The target is shikimate kinase from Fulvivirga, an enzyme that phosphorylates shikimate on the way to the aromatic amino acids. The site spans several helices and loops, including a glycine-rich loop, and mixes charged and hydrophobic side chains.

Target sequence: MDLSNRIILIGMPGSGKTTLGKELSEWMNLPFFDLDDLIESKEEKTIQQIFGQEGEDAFREMEASTLEGFCNSHNKFVLAAGGGTPCYYNNLELMNANAKTIYLDVSAEALFERMNKTAVEKRPLFKNENVLDKIKSLIESRRPFYEKAKHRLMSDSISVEDISGILKEESHRK

The starting design is a 65-residue minibinder with two helices: MKFKIKISDSFSDEEAFKELYELYLKARKEFKEAKKNGEDVDELREEFYELKDMFSLFFAILYMQ

Backbone model:
């Protein structure tokens, strides 16, 4: 299987997987997919409705099933995976077998700052240090999974050029 | 829809989440309707993706393992 046209972005929510994934897909002339959107379309419910009505365990099962079905039915893609996706079942192993995986490793502090960014005239004041500590705790629990991605970009300002540069370097080594 | 600023630790987080969720749902609906209608979606997509990123992080730290 040629993996050169099969890209999966992983990382914390807020790391830019969807925005950078869409930009990368345009740069590479590949179709873009977002795993959460695929789940919502398949279930005809929002992620929040699934959690509220069926619970997290049910969502994770739907997530794993949708990921596997996607990888088996698509030849070319840039896929933005959900923040927790790599941490459940054999999902990370499946991703690595089916795609070039890239971990967007954005710091907790940058994620917190992005979360404080708001529309226009009024900003929520997220001065609660508890929120930053929760982000740090979640990163620590997920890092053992994220680190198993084929590529890791440690930057608070990741660009499409950073991603394309890594993919070009891999190509030259082969 | 605009956020109202809350400063209370426990209620602030949950109320900020609900306000962000409503903004996310509005942006999602506007983007999906525009896309279905064949409209130019570039600006709506950017707004939706930014709100999705922010909301998804809040949702994860409040409700996910």
């Amino acid at each position: 299987m040629d993996l050169s046209n099969r890209i999966i972005l992983i990382g914390m929510p807020g790391s830019g997987k969807t925005t950078l994934g869409k930009e990368l897909s345009e740069w590479m002339n590949l179709p873009f997919f977002d795993l959460d959107d695929l789940i919502e379309s398949k279930e005809e419910k929002t992620i929040q409705q699934i959690f509220g009505q069926e619970g997290e365990d049910a969502f994770r099962e739907m997530e794993a099933s949708t990921l596997e079905g996607f990888c088996n039915s698509h030849n070319k893609f840039v896929l933005a995976a959900g923040g927790g996706t790599p941490c459940y079942y054999n999902n990370l192993e499946l991703m690595n077998a089916n795609a070039k995986t890239i971990y967007l490793d954005v710091s907790a502090e940058a994620l917190f700052e992005r979360m404080n960014k708001t529309a226009v005239e009024k900003r929520p004041l997220f001065k609660n240090e508890n929120v930053l500590d929760k982000i740090k705790s979640l990163i620590e629990s997920r890092r053992p999974f994220y680190e198993k991605a084929k590529h890791r970009l440690m930057s608070d300002s990741i660009s499409v050029e950073d991603i394309s540069g890594i993919l070009k370097e891999e190509s030259h080594r082969k | 829809m605009k956020f109202k600023i809350k400063i209370s630790d426990s209620f602030s987080d949950e109320e900020a989440f609900k306000e962000l969720y409503e903004l996310y749902l509005k942006a999602r609906k506007e983007f999906k309707e525009a896309k279905k209608n064949g409209e130019d979606v570039d600006e709506l997509r950017e707004e939706f993706y930014e709100l999705k990123d922010m909301f998804s992080l809040f949702f994860a730290i409040l409700y996910m393992q």

Every structure here is predicted, and every outcome is computed from those predictions rather than measured. Each variant is built on the working design, the best so far, and compared with it.

Phe59→His/Ile61→Val underperforms the starting design in silico. On the binder's second helix, Phe59 rests against target Gln48 and Phe51, whereas histidine keeps only Phe51. Valine holds on to target Lys134 but trades Ile135 for Phe126. Both new side chains offer less hydrophobic surface, a possible cause of the drop.

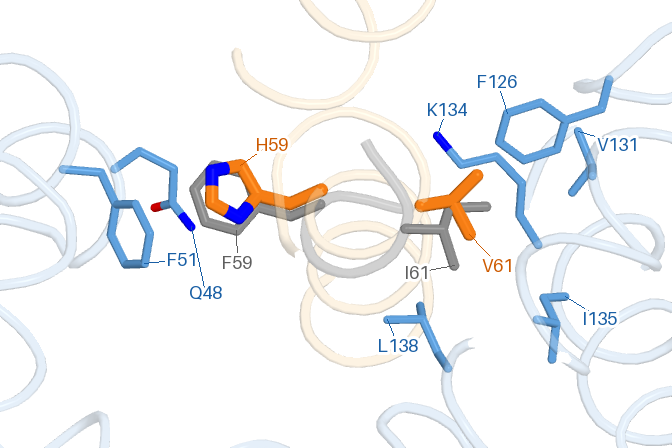
Phe59→His/Ile61→Val near target Gln48, Phe51, Phe126, Lys134 and Ile135, with old side chains gray, new ones orange and target residues blue. Dashes in these pictures mark polar contacts in a single prediction; the text counts only contacts that most of the models share.

Arg28→Glu/Ile61→Glu/Leu62→Tyr underperforms badly, and no reliable complex is predicted. Arg28, on the binder's first helix, normally forms a salt bridge with target Glu40, which glutamate would repel. The other glutamate brings charge toward target Ile135, so there is more than one suspect.

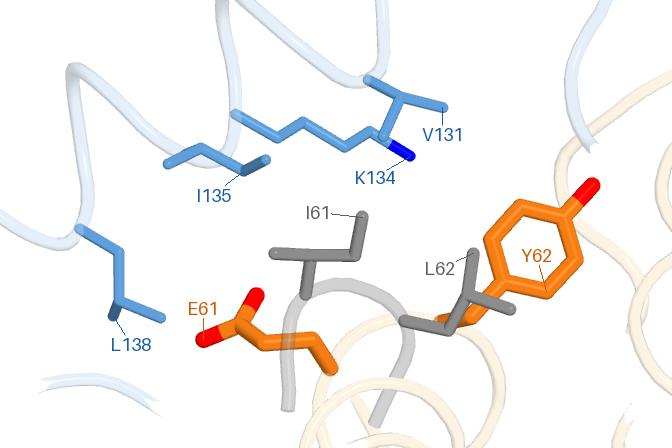
Ile61→Glu/Leu62→Tyr beside target Val131, Lys134, Ile135 and Leu138.

With Phe58→Tyr/Phe59→Asn, the design underperforms. Tyrosine preserves the packing against target Met115 and Phe126, but the small, polar asparagine finds no lasting partner, and binder Met64 also leaves target Phe51. Uncovering that aromatic ring may be the cost.

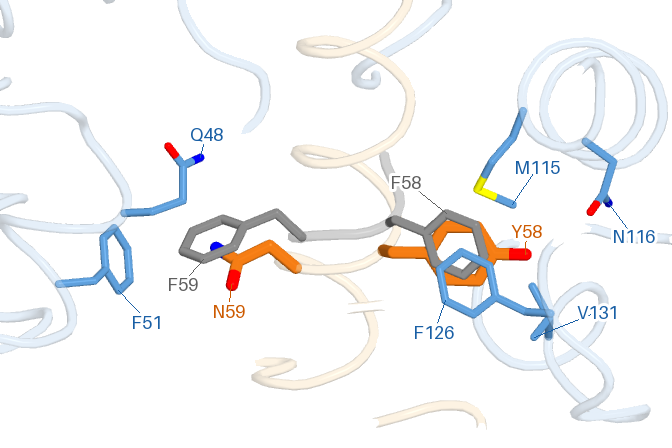
Phe58→Tyr/Phe59→Asn with target Gln48, Phe51, Met115 and Phe126.

Arg28→Asn/Leu57→Ala/Ala60→Gln underperforms by a wide margin, leaving the binder's placement uncertain. Binder Leu57 normally nestles among target Pro13, Leu111, Met115 and Ile135, a hydrophobic pocket that alanine is probably too short to fill. Asparagine also removes the charge that pairs with target Glu40.

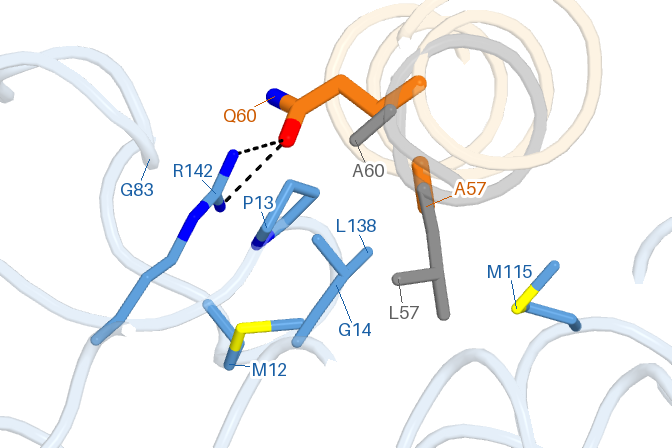
Leu57→Ala/Ala60→Gln near target Pro13, Met115, Leu138 and Arg142.

Ser12→Thr/Phe55→Val outperforms the starting design in silico and becomes the working design. Binder loop position 12 has no stable contact either way, and valine meets target Gln48 just as phenylalanine does. The differences lie elsewhere: binder Asp13 reaches target Phe126, binder Arg28 reaches target Thr46, and binder Tyr49 gives up target Lys22 while gaining a hydrogen bond to Asp37. The binder may settle differently, though neither substitution can be credited alone.

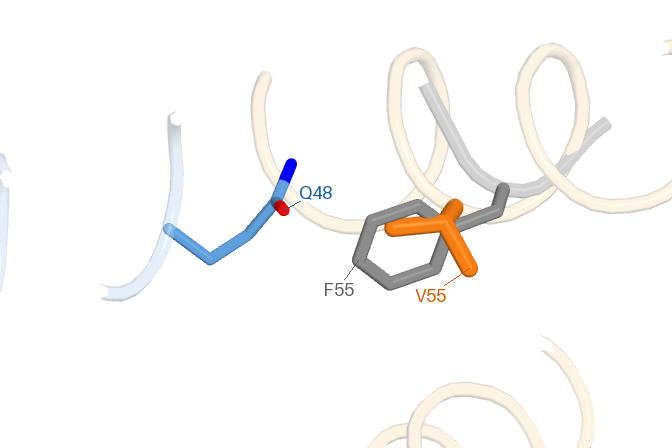
Phe55→Val next to target Gln48.

Leu57→Glu/Leu62→Arg severely underperforms the new working design, with no dependable binding mode. Glutamate would bury a charge among target Pro13, Met115 and Ile135. Arginine, replacing a leucine that only grazes target Lys134, could add repulsion.

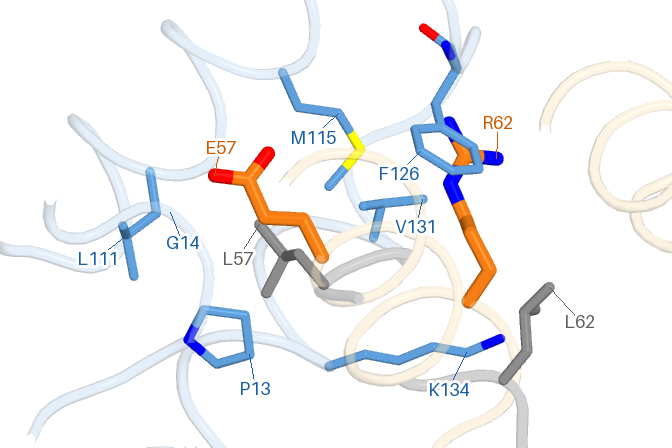
Leu57→Glu/Leu62→Arg overlaid on the earlier design's pose, near target Pro13, Met115 and Lys134.

Tyr49→Glu/Phe59→Asn/Leu62→Ser also underperforms heavily. Glutamate gains a salt bridge to target Lys22 but gives up tyrosine's packing on target Thr18 and its hydrogen bond to Asp37. Asparagine loses target Phe51, and serine makes no lasting contact. One exposed ion pair apparently cannot offset these losses.

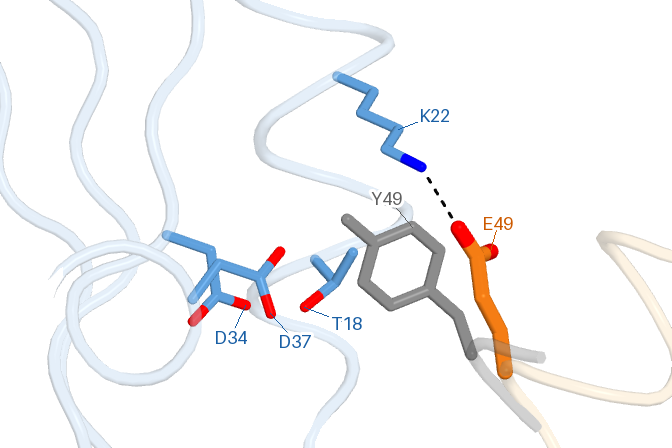
Tyr49→Glu among target Thr18, Lys22, Asp34 and Asp37.

Val55→His/Leu57→Ile/Ala60→Val underperforms by a large margin. Histidine adds a hydrogen bond to target Gln48 and the new valine leans on target Leu138, but both Ile57 and Ile61 of the binder now miss target Ile135. Isoleucine branches closer to the backbone than leucine, so the pocket may select for shape as well as hydrophobicity.

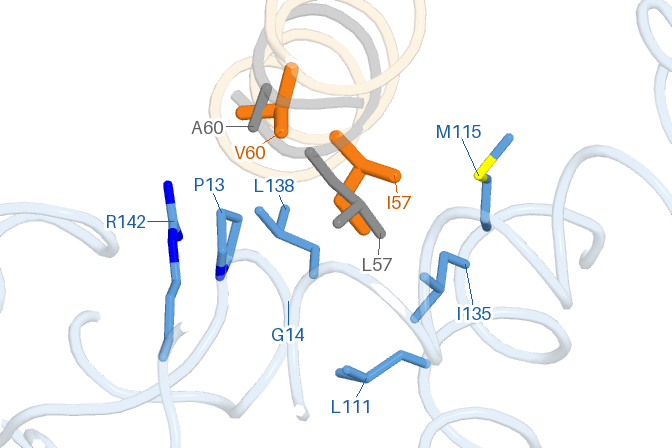
Leu57→Ile/Ala60→Val with target Pro13, Met115, Ile135 and Leu138.

Tyr24→Thr/Phe58→Leu/Phe59→Ser underperforms. Binder Tyr24 has only glancing contacts to lose. Leucine retains target Phe126 but not Leu125, serine reaches neither Gln48 nor Phe51 of the target, and binder Lys52 swaps target Asp34 for Glu40. The lost aromatic packing is a plausible cause.

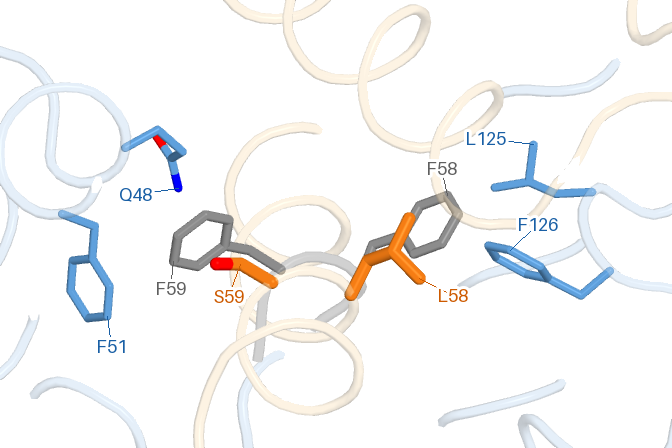
Phe58→Leu/Phe59→Ser near target Gln48, Phe51, Leu125 and Phe126.

For Phe17→Leu/Arg28→Ser/Leu57→Ala, the result is severe underperformance. The new leucine picks up target Phe126, but serine forfeits the salt bridge to target Glu40, and alanine touches only Met115 in the target's pocket. Two likely anchors are stripped back at once.

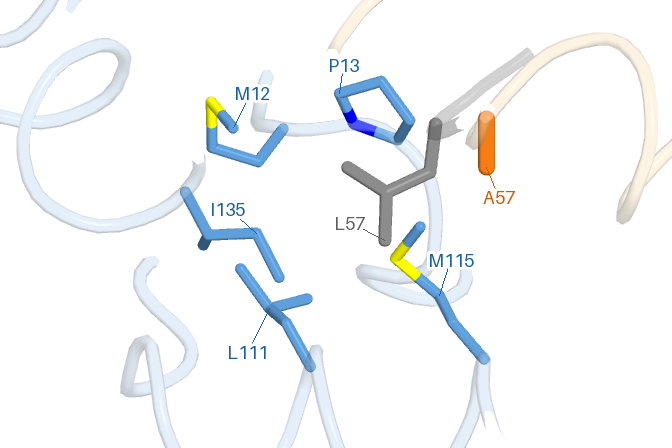
Leu57→Ala facing target Pro13, Leu111, Met115 and Ile135.

Lys6→Arg/Tyr21→Ile underperforms sharply. Tyr21, on the binder's first helix, hydrogen-bonds to target Thr46 and lies against Gln48, and isoleucine does neither. The loop arginine merely brushes target Arg123, so the missing tyrosine seems the likelier explanation.

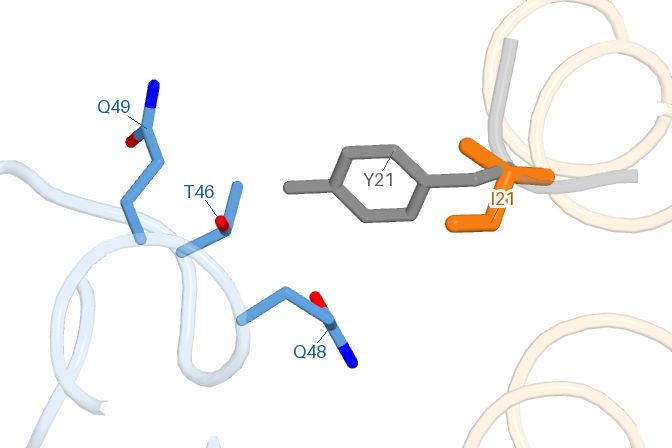
Tyr21→Ile beside target Thr46, Gln48 and Gln49.

Tyr21→Phe/Leu25→Phe/Gln65→Tyr falls far short of the working design in silico. Binder Phe21 still meets target Gln48 but lacks the hydroxyl for Thr46. Binder Phe25 contacts both, while the C-terminal tyrosine hydrogen-bonds to target Asp36 and packs against target Ile47, Phe51 and Phe59. The whole binder shifts, and its Tyr49 loses the bond to target Asp37. New contacts may count for little when they displace existing ones.

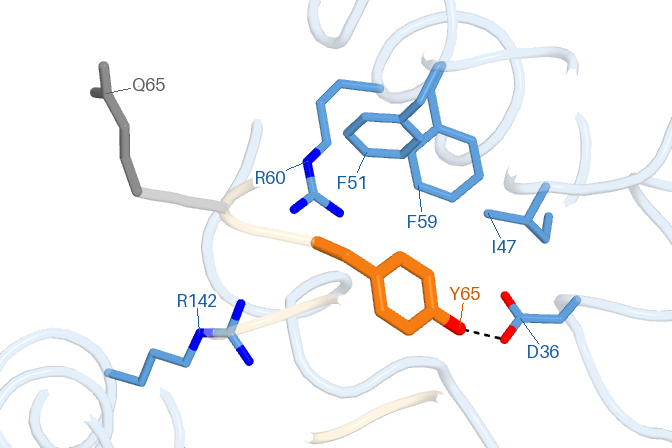
Gln65→Tyr near target Asp36, Ile47, Phe51 and Phe59, with the old binder overlaid on the new pose.

Lys52→Ile/Leu57→Ile underperforms drastically and cannot be placed with confidence. Lys52, on the binder's second helix, normally bridges target Asp34 and Asp37. Isoleucine cannot pair with those acids, and the hydrophobic pocket again receives a differently shaped side chain.

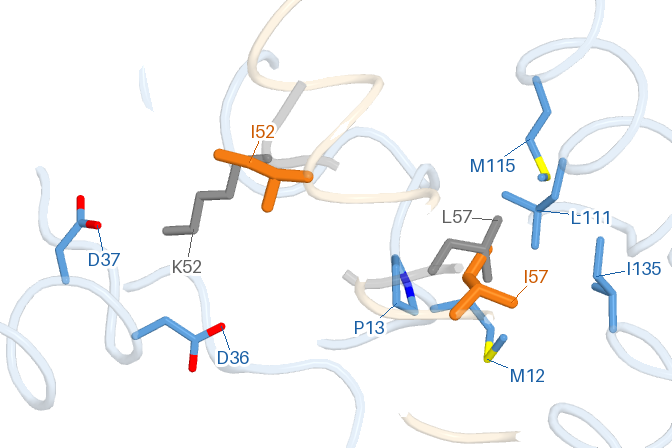
Lys52→Ile/Leu57→Ile with target Pro13, Asp36, Asp37, Met115 and Ile135.

Tyr21→Val/Met64→Trp underperforms by a long way. Valine abandons target Thr46 and Gln48, and tryptophan, near the binder's end, sits on target Leu138 instead of methionine's partner Phe51. As with the other Tyr21 replacements, binder Arg28 leaves target Thr46 and binder Tyr49 loses its hydrogen bond, suggesting that Tyr21 helps seat the binder.

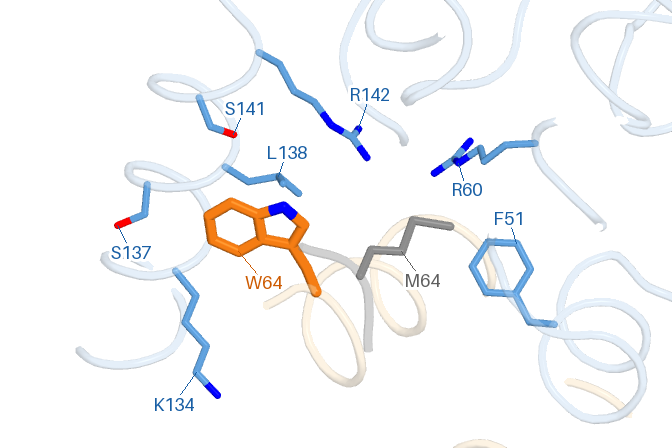
Met64→Trp near target Phe51, Lys134 and Leu138.

Lys52→Pro/Gln65→Glu greatly underperforms, yielding no trustworthy complex. Proline removes the charge facing target Asp34 and Asp37 and probably distorts the binder's helix. The terminal glutamine has only marginal contacts to give up.

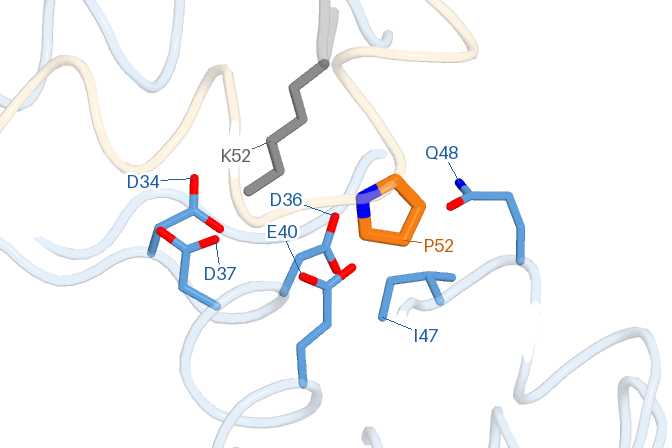
Lys52→Pro/Gln65→Glu's proline overlaid on the earlier design's pose, near target Asp34, Asp36 and Asp37.

Ile5→Val/Asp9→Gln/Arg45→Tyr performs about level with the working design and is not kept. In the binder's opening loop, valine loses a faint contact with target Val120, and glutamine drops a salt bridge to target Arg123. Tyrosine rests on target Lys22 without arginine's like-charge repulsion. These effects may cancel, or each may be small.

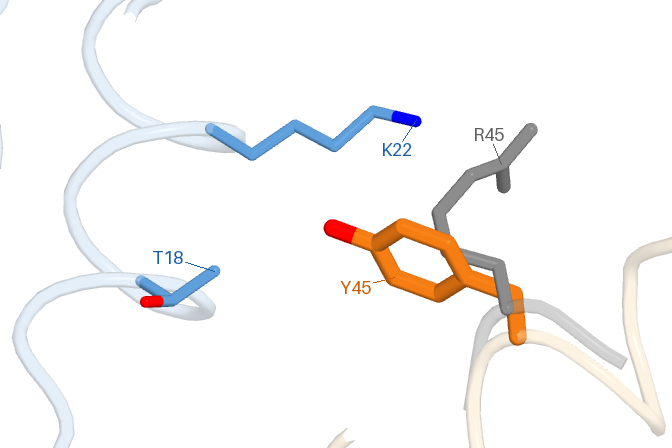
Arg45→Tyr beside target Thr18 and Lys22.

Ser8→Thr/Asp13→Phe/Asp42→Thr outperforms the working design in silico and replaces it. Neither threonine has a stable target contact. At the start of the binder's first helix, Asp13 touches only target Phe126, whereas phenylalanine spans Met115, Phe126 and Val131, a nonpolar patch that should suit a ring better than a charge. Binder Ile5 also gains a backbone hydrogen bond to target Thr118, although binder Tyr49 loses its bond to target Asp37. Phenylalanine is the likeliest contributor, but it is not tested alone.

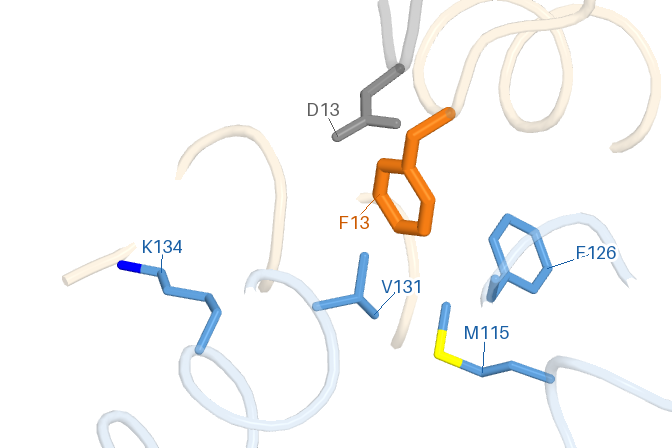
Asp13→Phe among target Met115, Phe126, Val131 and Lys134.

The best design overall therefore carries Ser8→Thr/Ser12→Thr/Asp13→Phe/Asp42→Thr/Phe55→Val. It far outperforms the start in silico, and its interface is predicted with confidence.

Final sequence: MKFKIKITDSFTFEEAFKELYELYLKARKEFKEAKKNGEDVTELREEFYELKDMVSLFFAILYMQ

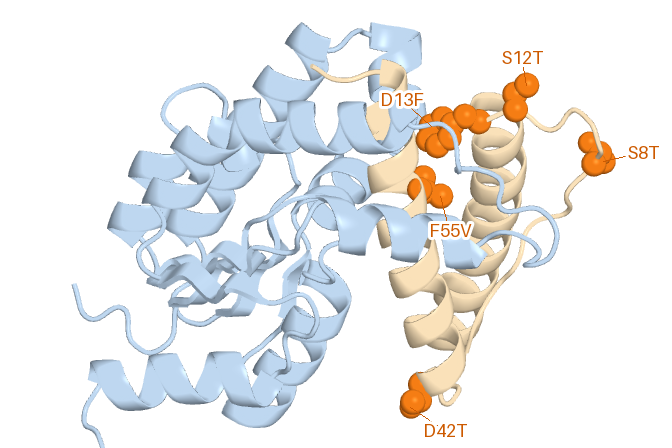
The final complex, with the target pale blue, the binder pale orange and side chains that differ from the start as orange spheres.

The predictions favor a hydrophobic core with well-placed polar partners around it, though substitutions always come in groups, so each preference is an inference. The core calls for leucine at binder position 57, against target Pro13, Leu111 and Met115, with isoleucine at 61 beside target Ile135. Phenylalanine suits binder position 13, on target Met115, Phe126 and Val131, as well as 58, on target Met115, and 59, on target Gln48 and Phe51. Around the core, the models prefer binder Lys52 facing target Asp34 and Asp37, binder Arg28 facing target Glu40, binder Tyr21 bonding to target Thr46, and binder Tyr49 lying over target Thr18 and Lys22.

They disfavor shrinking, reshaping or charging the side chain at binder position 57, making 59 polar, losing the hydroxyl-bearing ring at 21, removing the positive charges at 28 and 52, and putting proline in the second helix.